Designing a minibinder for bacterial aminopeptidase N

The target is bacterial membrane alanine aminopeptidase N, possibly a single domain of it.

Target sequence: MENSKAYHTEEALNNFYDKYKENTLVMNKYLAIKASSQREGLLQRVIELQNNEVYDVKVPNLVRSLIGGFMGNYKYFHAKNGSGYKFMADKIIEIDKINAQMASRLAGSFKLYKKMNPINQELMKGELERIITTEEISKNSFEILDKIIHV

Starting binder: SVAELERDLENRRLVKRLYERYGRSMMRYYADFLDDGDDPDLRADKREFIKEYRAVSRFLKSEVRRLERELRRARRRQ

Predicted structure:
Amino acid sequence: MENSKAYHTEEALNNFYDKYKENTLVMNKYLAIKASSQREGLLQRVIELQNNEVYDVKVPNLVRSLIGGFMGNYKYFHAKNGSGYKFMADKIIEIDKINAQMASRLAGSFKLYKKMNPINQELMKGELERIITTEEISKNSFEILDKIIHV
Amino acid sequence: SVAELERDLENRRLVKRLYERYGRSMMRYYADFLDDGDDPDLRADKREFIKEYRAVSRFLKSEVRRLERELRRARRRQ
Repeated sequence: MENSKAYHTEEALNNFYDKYKENTLVMNKYLAIKASSQREGLLQRVIELQNNEVYDVKVPNLVRSLIGGFMGNYKYFHAKNGSGYKFMADKIIEIDKINAQMASRLAGSFKLYKKMNPINQELMKGELERIITTEEISKNSFEILDKIIHV
Repeated sequence: SVAELERDLENRRLVKRLYERYGRSMMRYYADFLDDGDDPDLRADKREFIKEYRAVSRFLKSEVRRLERELRRARRRQ
């Protein structure tokens, strides 16, 4: 059964976490593996993983693993309801206050904006405009997002 | 101990397969975003990704091989 296979996967990942949680090289990729899941509820699980003790938003490699892993998960990043774009925009705004350089790299996830299908383009546009009009948005993020919107 | 090593080995092999799936997903992402032209920042990010991917793959491979050796040793003592 598919549910049985999913249960074994999660058990193996939990066992892996328990054995290697002190190894930062390995734990960076535990987050990435979790973020790449194709199983329903992926976005909610990514949101919850931000509270996991392995994750630290101040550590660029961990942000890349969790949030970057989500960005590469096309099924959920490009979801038709726009929830992936909203989540990414929220992360850019939040991280911009912590590390503007890292936030501007995440903003790069929208670089294909003009090449997206009309539905996804419109959803992206709304989120791009929300980010760029955020008060106190960093110069780094503003410049990249302004280019994406007006090129 | 044999049973424990067998479970550990099965779990590590599964994690290695999941990591390889993640790697394929990211390579597809890089291919899609580099298809339309030069992006030096994205190319640098891809190079960094490949470096990290190789390092973790080597670690997972070595852990699987270590467990395989330990299992063979434990079975001989049984």

All structures and binding effects described here come from prediction rather than measurement.

1. The starting binder is the first template. What do Leu14Asn, Leu18Tyr and Phe33Ser, all in helix 1, do to it? Result: Predicted affinity is lower. Asn14 and Ser33 only graze the target, and Tyr18 trades packing against target Leu13 and Ile33 for a hydrogen bond and packing with Thr9. Lost hydrophobic contact is a likely cause, though no single mutation can be blamed.

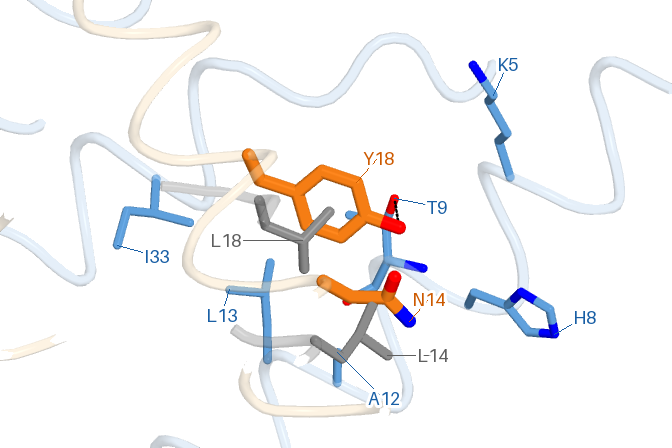
Leu18Tyr and Leu14Asn near target His8, Thr9, Leu13 and Ile33, with old side chains gray, new ones orange and target residues blue. In every panel, a dashed line is a polar contact in that particular model; a bond that most other predictions lack is treated as absent in the text.

2. How does Arg28Phe in helix 1 fare? Result: Predicted binding is greatly improved, and this design becomes the template. Arginine hardly reaches target Tyr74, whereas phenylalanine packs against it, probably a better match for the aromatic ring. Binder Tyr22, Met26 and Tyr29 also gain contacts with target glycines, although Phe33 and Asp39 each lose an interaction.

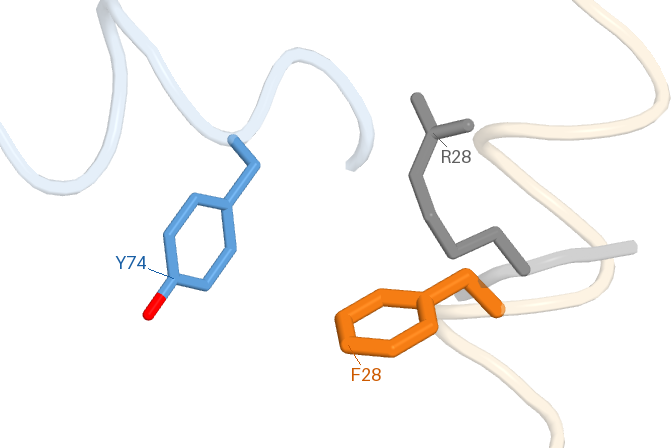
Arg28Phe beside target Tyr74.

3. What follows from Asp39Asn in the binder's loop? Result: The mutation is expected to hurt. Both side chains rest on target Ile144, and asparagine removes a negative charge near target Glu143, so local contacts do not explain the outcome. Elsewhere, binder Leu18 parts from target Leu13, which may contribute.

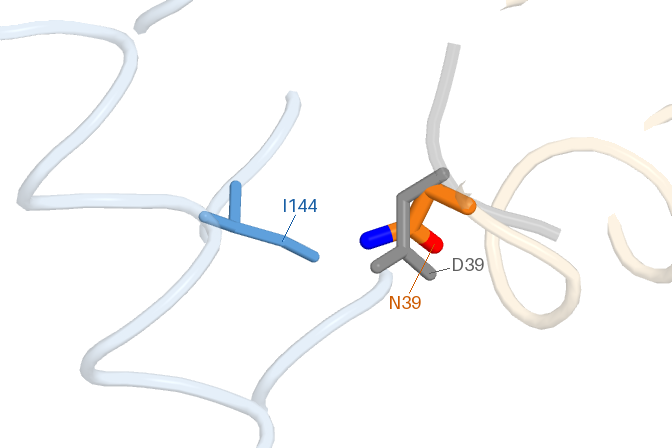
Asp39Asn beside target Ile144.

4. Does Ser25Lys in helix 1 change the prediction? Result: By the model, this design is less likely to bind. Serine skims target Gly72, and lysine only brushes Gln38, Gly72 and Tyr74, adding a charge with no partner. Binder Asp32 and Asp38 also lose polar links to target Lys111, a possible further cost.

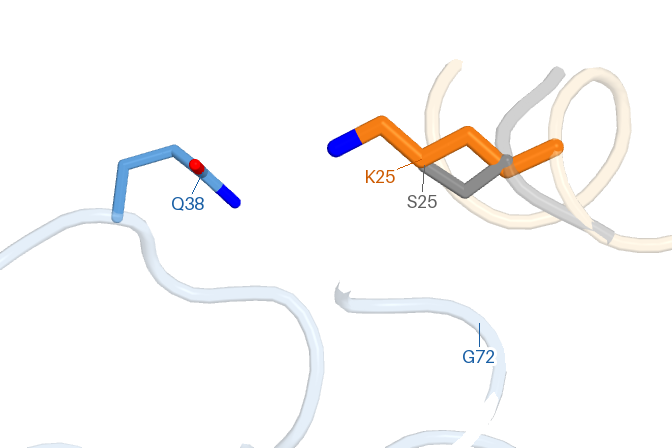
Ser25Lys near target Gln38 and Gly72.

5. What about Ser25Gln at the same position? Result: Predicted affinity is higher, and Gln25 joins Phe28 in the template. Unlike serine, glutamine lies against target Ser36 and hydrogen-bonds to its backbone. Binder Arg21 gains hydrogen bonds to target Ser36 and the Ile33 backbone, suggesting that the neutral amide supports a small polar network.

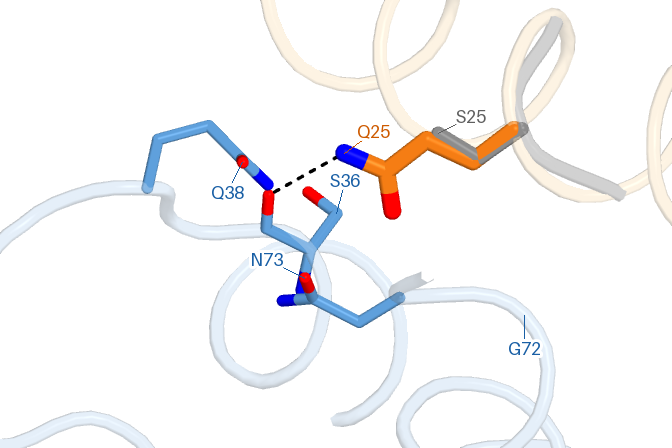
Ser25Gln among target Ser36, Gln38, Gly72 and Asn73.

6. How does the template respond to Asp32Leu, late in helix 1? Result: Predicted binding is essentially unchanged, so Asp32 stays. Leucine keeps the packing against target Leu112 and adds Tyr74, but the backbone hydrogen bond with target Lys111 disappears. The nonpolar gain and polar loss may cancel.

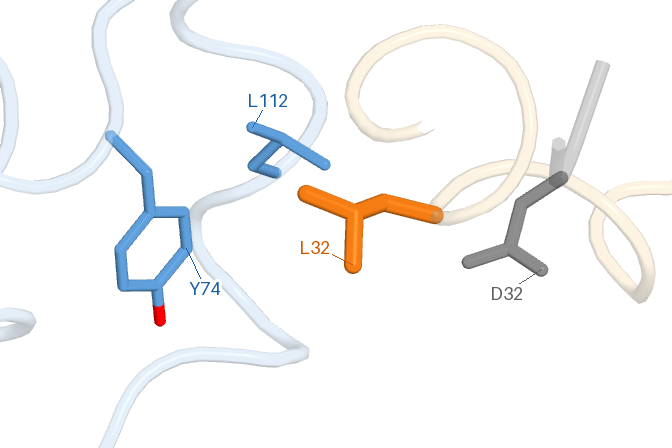
Asp32Leu near target Tyr74 and Leu112, with the old binder laid onto the new pose.

7. What is the effect of Phe33Leu, one residue along? Result: Predicted affinity is about the same, and the template keeps Phe33. Leucine retains the ring's contact with target Lys111 and also reaches Leu112. An aliphatic side chain seems to serve as well as an aromatic one here.

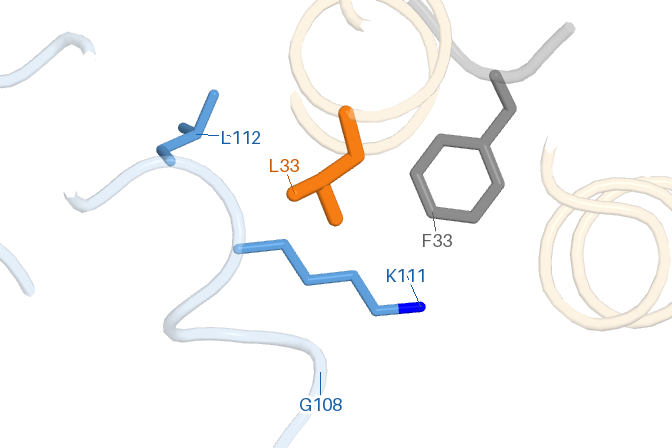
Phe33Leu near target Gly108, Lys111 and Leu112, with the old binder overlaid on the new pose.

8. What happens when Leu18Met in helix 1 accompanies Asp45Arg and Glu63Asp in helix 2? Result: The combination is expected to reduce affinity sharply. Met18 keeps target Leu13 and Ile33 and adds Thr9, while Asp63 preserves the hydrogen bond to target Tyr20. Arg45, however, gives up a salt bridge with target Arg64 and puts positive charge near Arg105. This reversal is the likeliest cause, though it is never tested alone.

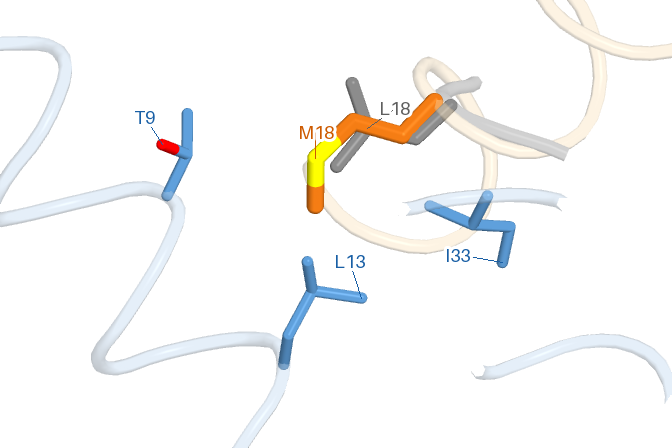
Leu18Met among target Thr9, Leu13 and Ile33.

9. How do Arg12Val, Tyr29Ala and Phe33Ala in helix 1 compare with the template? Result: Predicted binding is reduced. Val12 loses arginine's packing against target Phe16 and its hydrogen bond to Tyr20. Ala29 touches target Tyr74 but forfeits Met71 and the hydrogen bonds to the Gly108 and Ser109 backbone, and Ala33 makes no lasting contact. Together, the shorter side chains probably cover too little surface.

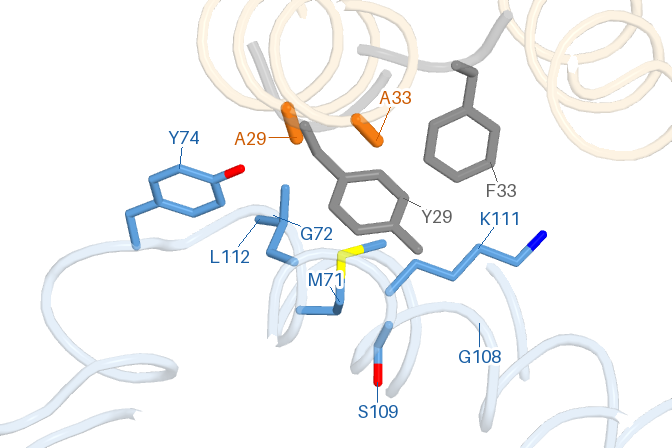
Tyr29Ala and Phe33Ala near target Met71, Tyr74, Gly108, Ser109 and Lys111.

10. What does Gln25Trp do in helix 1? Result: Predicted affinity is much lower. The indole settles against target Gly72 and Tyr74, but glutamine's hydrogen bond to target Ser36 is gone, as are those from binder Arg21 to target Ile33 and Ser36. The new packing apparently cannot replace that network.

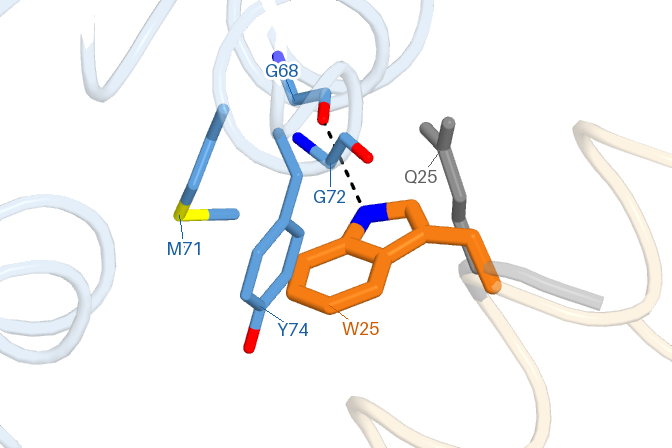
Gln25Trp near target Gly68, Met71, Gly72 and Tyr74, with the old binder laid onto the new pose.

11. And how does Gln25Ile fare? Result: It is expected to hurt badly. Isoleucine contacts target Gly72 instead of Ser36, and binder Arg21 again loses hydrogen bonds. Two hydrophobic residues of different sizes give similar outcomes, which points to the missing amide more than to bulk.

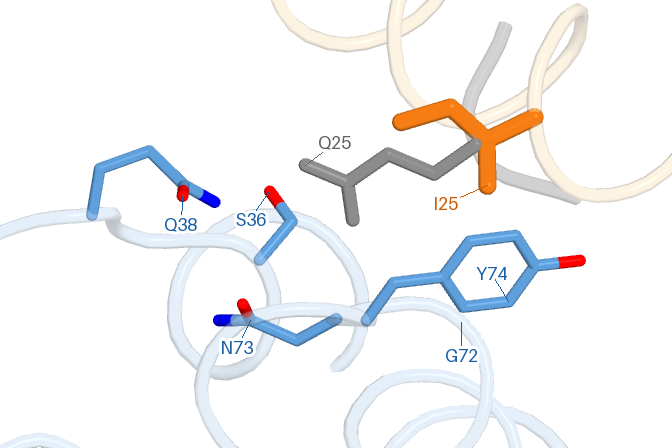
Gln25Ile near target Ser36, Gln38, Gly72 and Tyr74.

12. What comes of Asp8Val, Tyr29Asp and Phe33Tyr along helix 1? Result: The model makes this design far less likely to bind. In the template, Asp8 grazes target Lys19, Tyr29 lies against target Met71 and Ser109, and Phe33 meets target Lys111. The variant cannot be placed reliably, so its contacts are unknown. A carboxylate beside nonpolar Met71 is one conceivable problem.

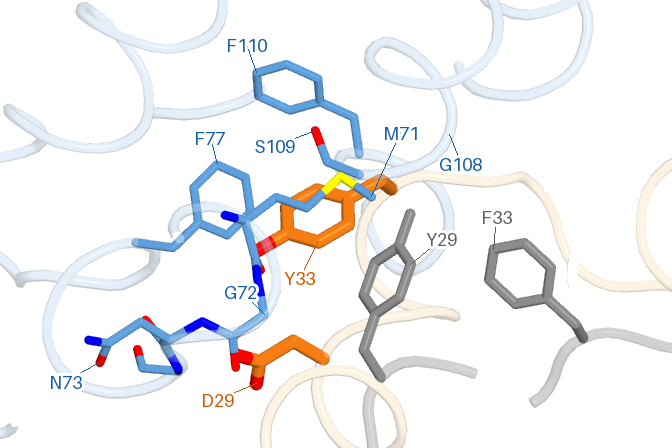
Phe33Tyr and Tyr29Asp near target Met71, Tyr74, Gly108 and Ser109, with the variant laid onto the earlier design's pose.

13. Do Asp8Glu, Arg12Met and Asp32Asn in helix 1 shift the balance? Result: Predicted binding is about unchanged, and the template stands. The longer Glu8 forms a salt bridge with target Lys19. Met12 removes a positive charge near that lysine and packs against target Phe16 and Tyr20, but loses the hydrogen bond to Tyr20. Asn32 lets go of target Lys111 and Leu112. Gains and losses plausibly offset each other.

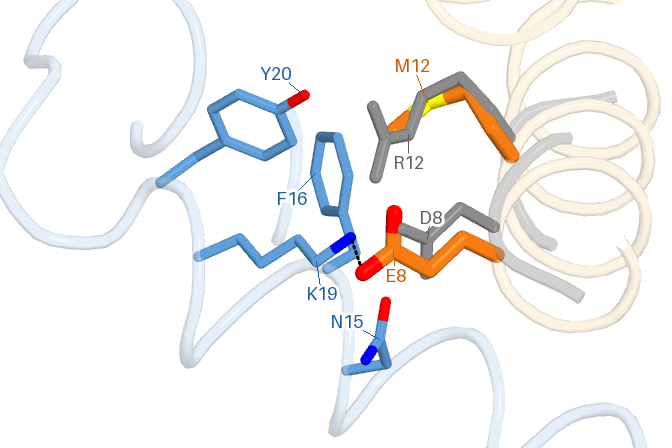
Arg12Met and Asp8Glu near target Asn15, Phe16, Lys19 and Tyr20.

14. What happens with Tyr29His and Asp36Ala in helix 1 plus Val56Phe in helix 2? Result: They are expected to enhance affinity, and all three enter the template. Where valine meets target Leu25 and Lys29, Phe56 spans Phe16, Val26 and Lys29. His29 keeps target Met71 and adds Gly72, without tyrosine's hydrogen bonds to the backbone. Ala36 lightly touches the target, where aspartate has no stable contact. Fuller hydrophobic packing by Phe56 is a reasonable explanation, but the three effects cannot be separated.

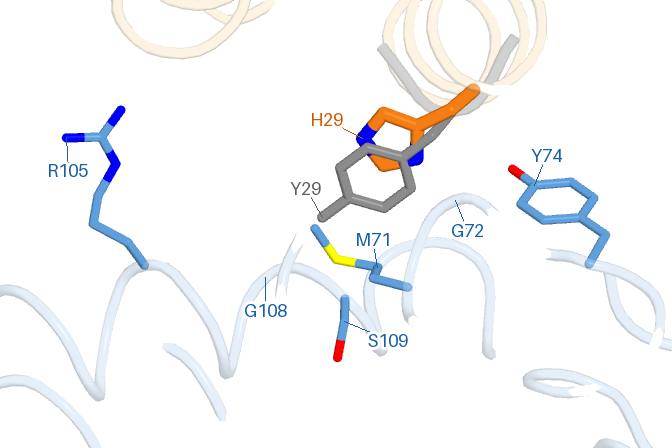
Tyr29His near target Met71, Gly72, Gly108 and Ser109.

15. How does Asn11Ala, early in helix 1, affect the template? Result: Predicted affinity holds roughly level, and Asn11 remains. Alanine keeps the contact with target Ala12 and adds Asn15, while binder Arg12 regains its hydrogen bond to target Tyr20. The amide at position 11 appears dispensable.

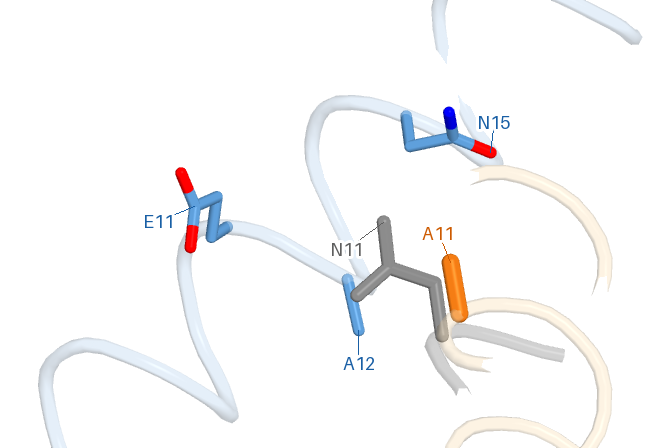
Asn11Ala near target Glu11, Ala12 and Asn15.

16. What is the effect of Glu63Arg in helix 2? Result: Predicted binding is reduced. Glutamate hydrogen-bonds to target Tyr20, whereas arginine finds no consistent partner. Since aspartate keeps that bond in design 8, the tyrosine hydroxyl probably suits an acceptor here, a role that arginine's side chain cannot fill.

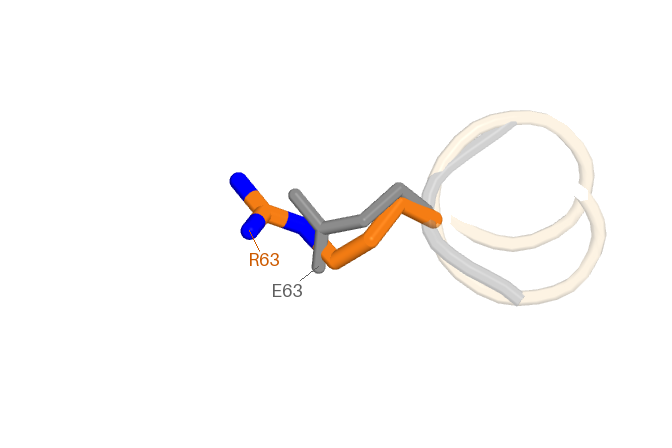
Glu63Arg, with the old binder laid onto the new pose and no target residue close enough to draw.

17. What do Asn11Ala, Val15Ala and Met26Gln in helix 1 do together? Result: Predicted affinity is far lower. In the template, Asn11 touches target Ala12, Val15 packs against target Ala12 and Phe16, and Met26 skims target Gly68 and Gly72. No trustworthy placement emerges for the variant. Asn11Ala is neutral alone, so suspicion falls on the smaller Ala15, the more polar Gln26, or the combination.

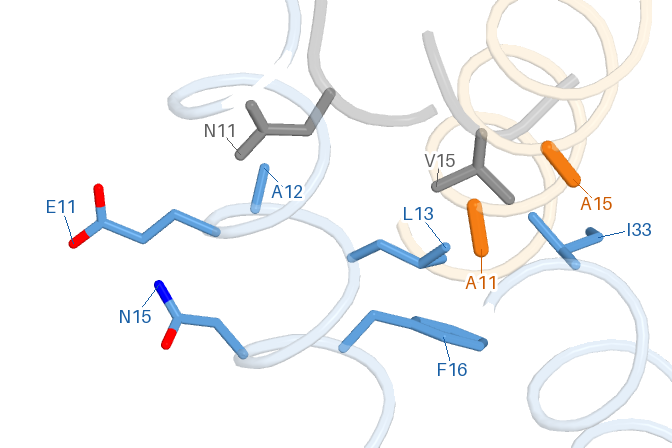
Val15Ala and Asn11Ala near target Ala12, Leu13, Asn15 and Phe16.

The best overall is design 14, which carries Ser25Gln, Arg28Phe, Tyr29His, Asp36Ala and Val56Phe. Its interface is confidently modelled, and its predicted affinity is much higher than the starting binder's.

Final binder: SVAELERDLENRRLVKRLYERYGRQMMFHYADFLDAGDDPDLRADKREFIKEYRAFSRFLKSEVRRLERELRRARRRQ

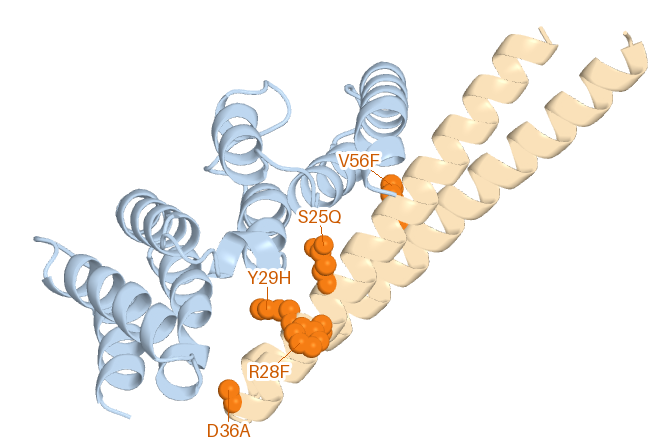
The final complex, with the target pale blue, the binder pale orange and side chains that differ from the start as orange spheres.

For this target, the predictions most clearly favor phenylalanine at binder position 28, against target Tyr74, and glutamine at 25, which joins binder Arg21 in hydrogen-bonding to target Ser36. Combined mutations suggest keeping hydrophobic side chains at 14, 15, 18 and 56, over the target surface formed by Ala12, Leu13, Phe16, Val26 and Ile33. They also suggest histidine or tyrosine at 29, against target Met71. Acidic residues suit position 63, opposite target Tyr20, and probably 45, near target Arg105. Positions 11, 32 and 33 tolerate some variation.

The predictions disfavor lysine, tryptophan or isoleucine at binder position 25, asparagine at 39 and arginine at 63. Less directly, they argue against positive charge at 45, aspartate at 29, and shrinking several of helix 1's packing residues at once.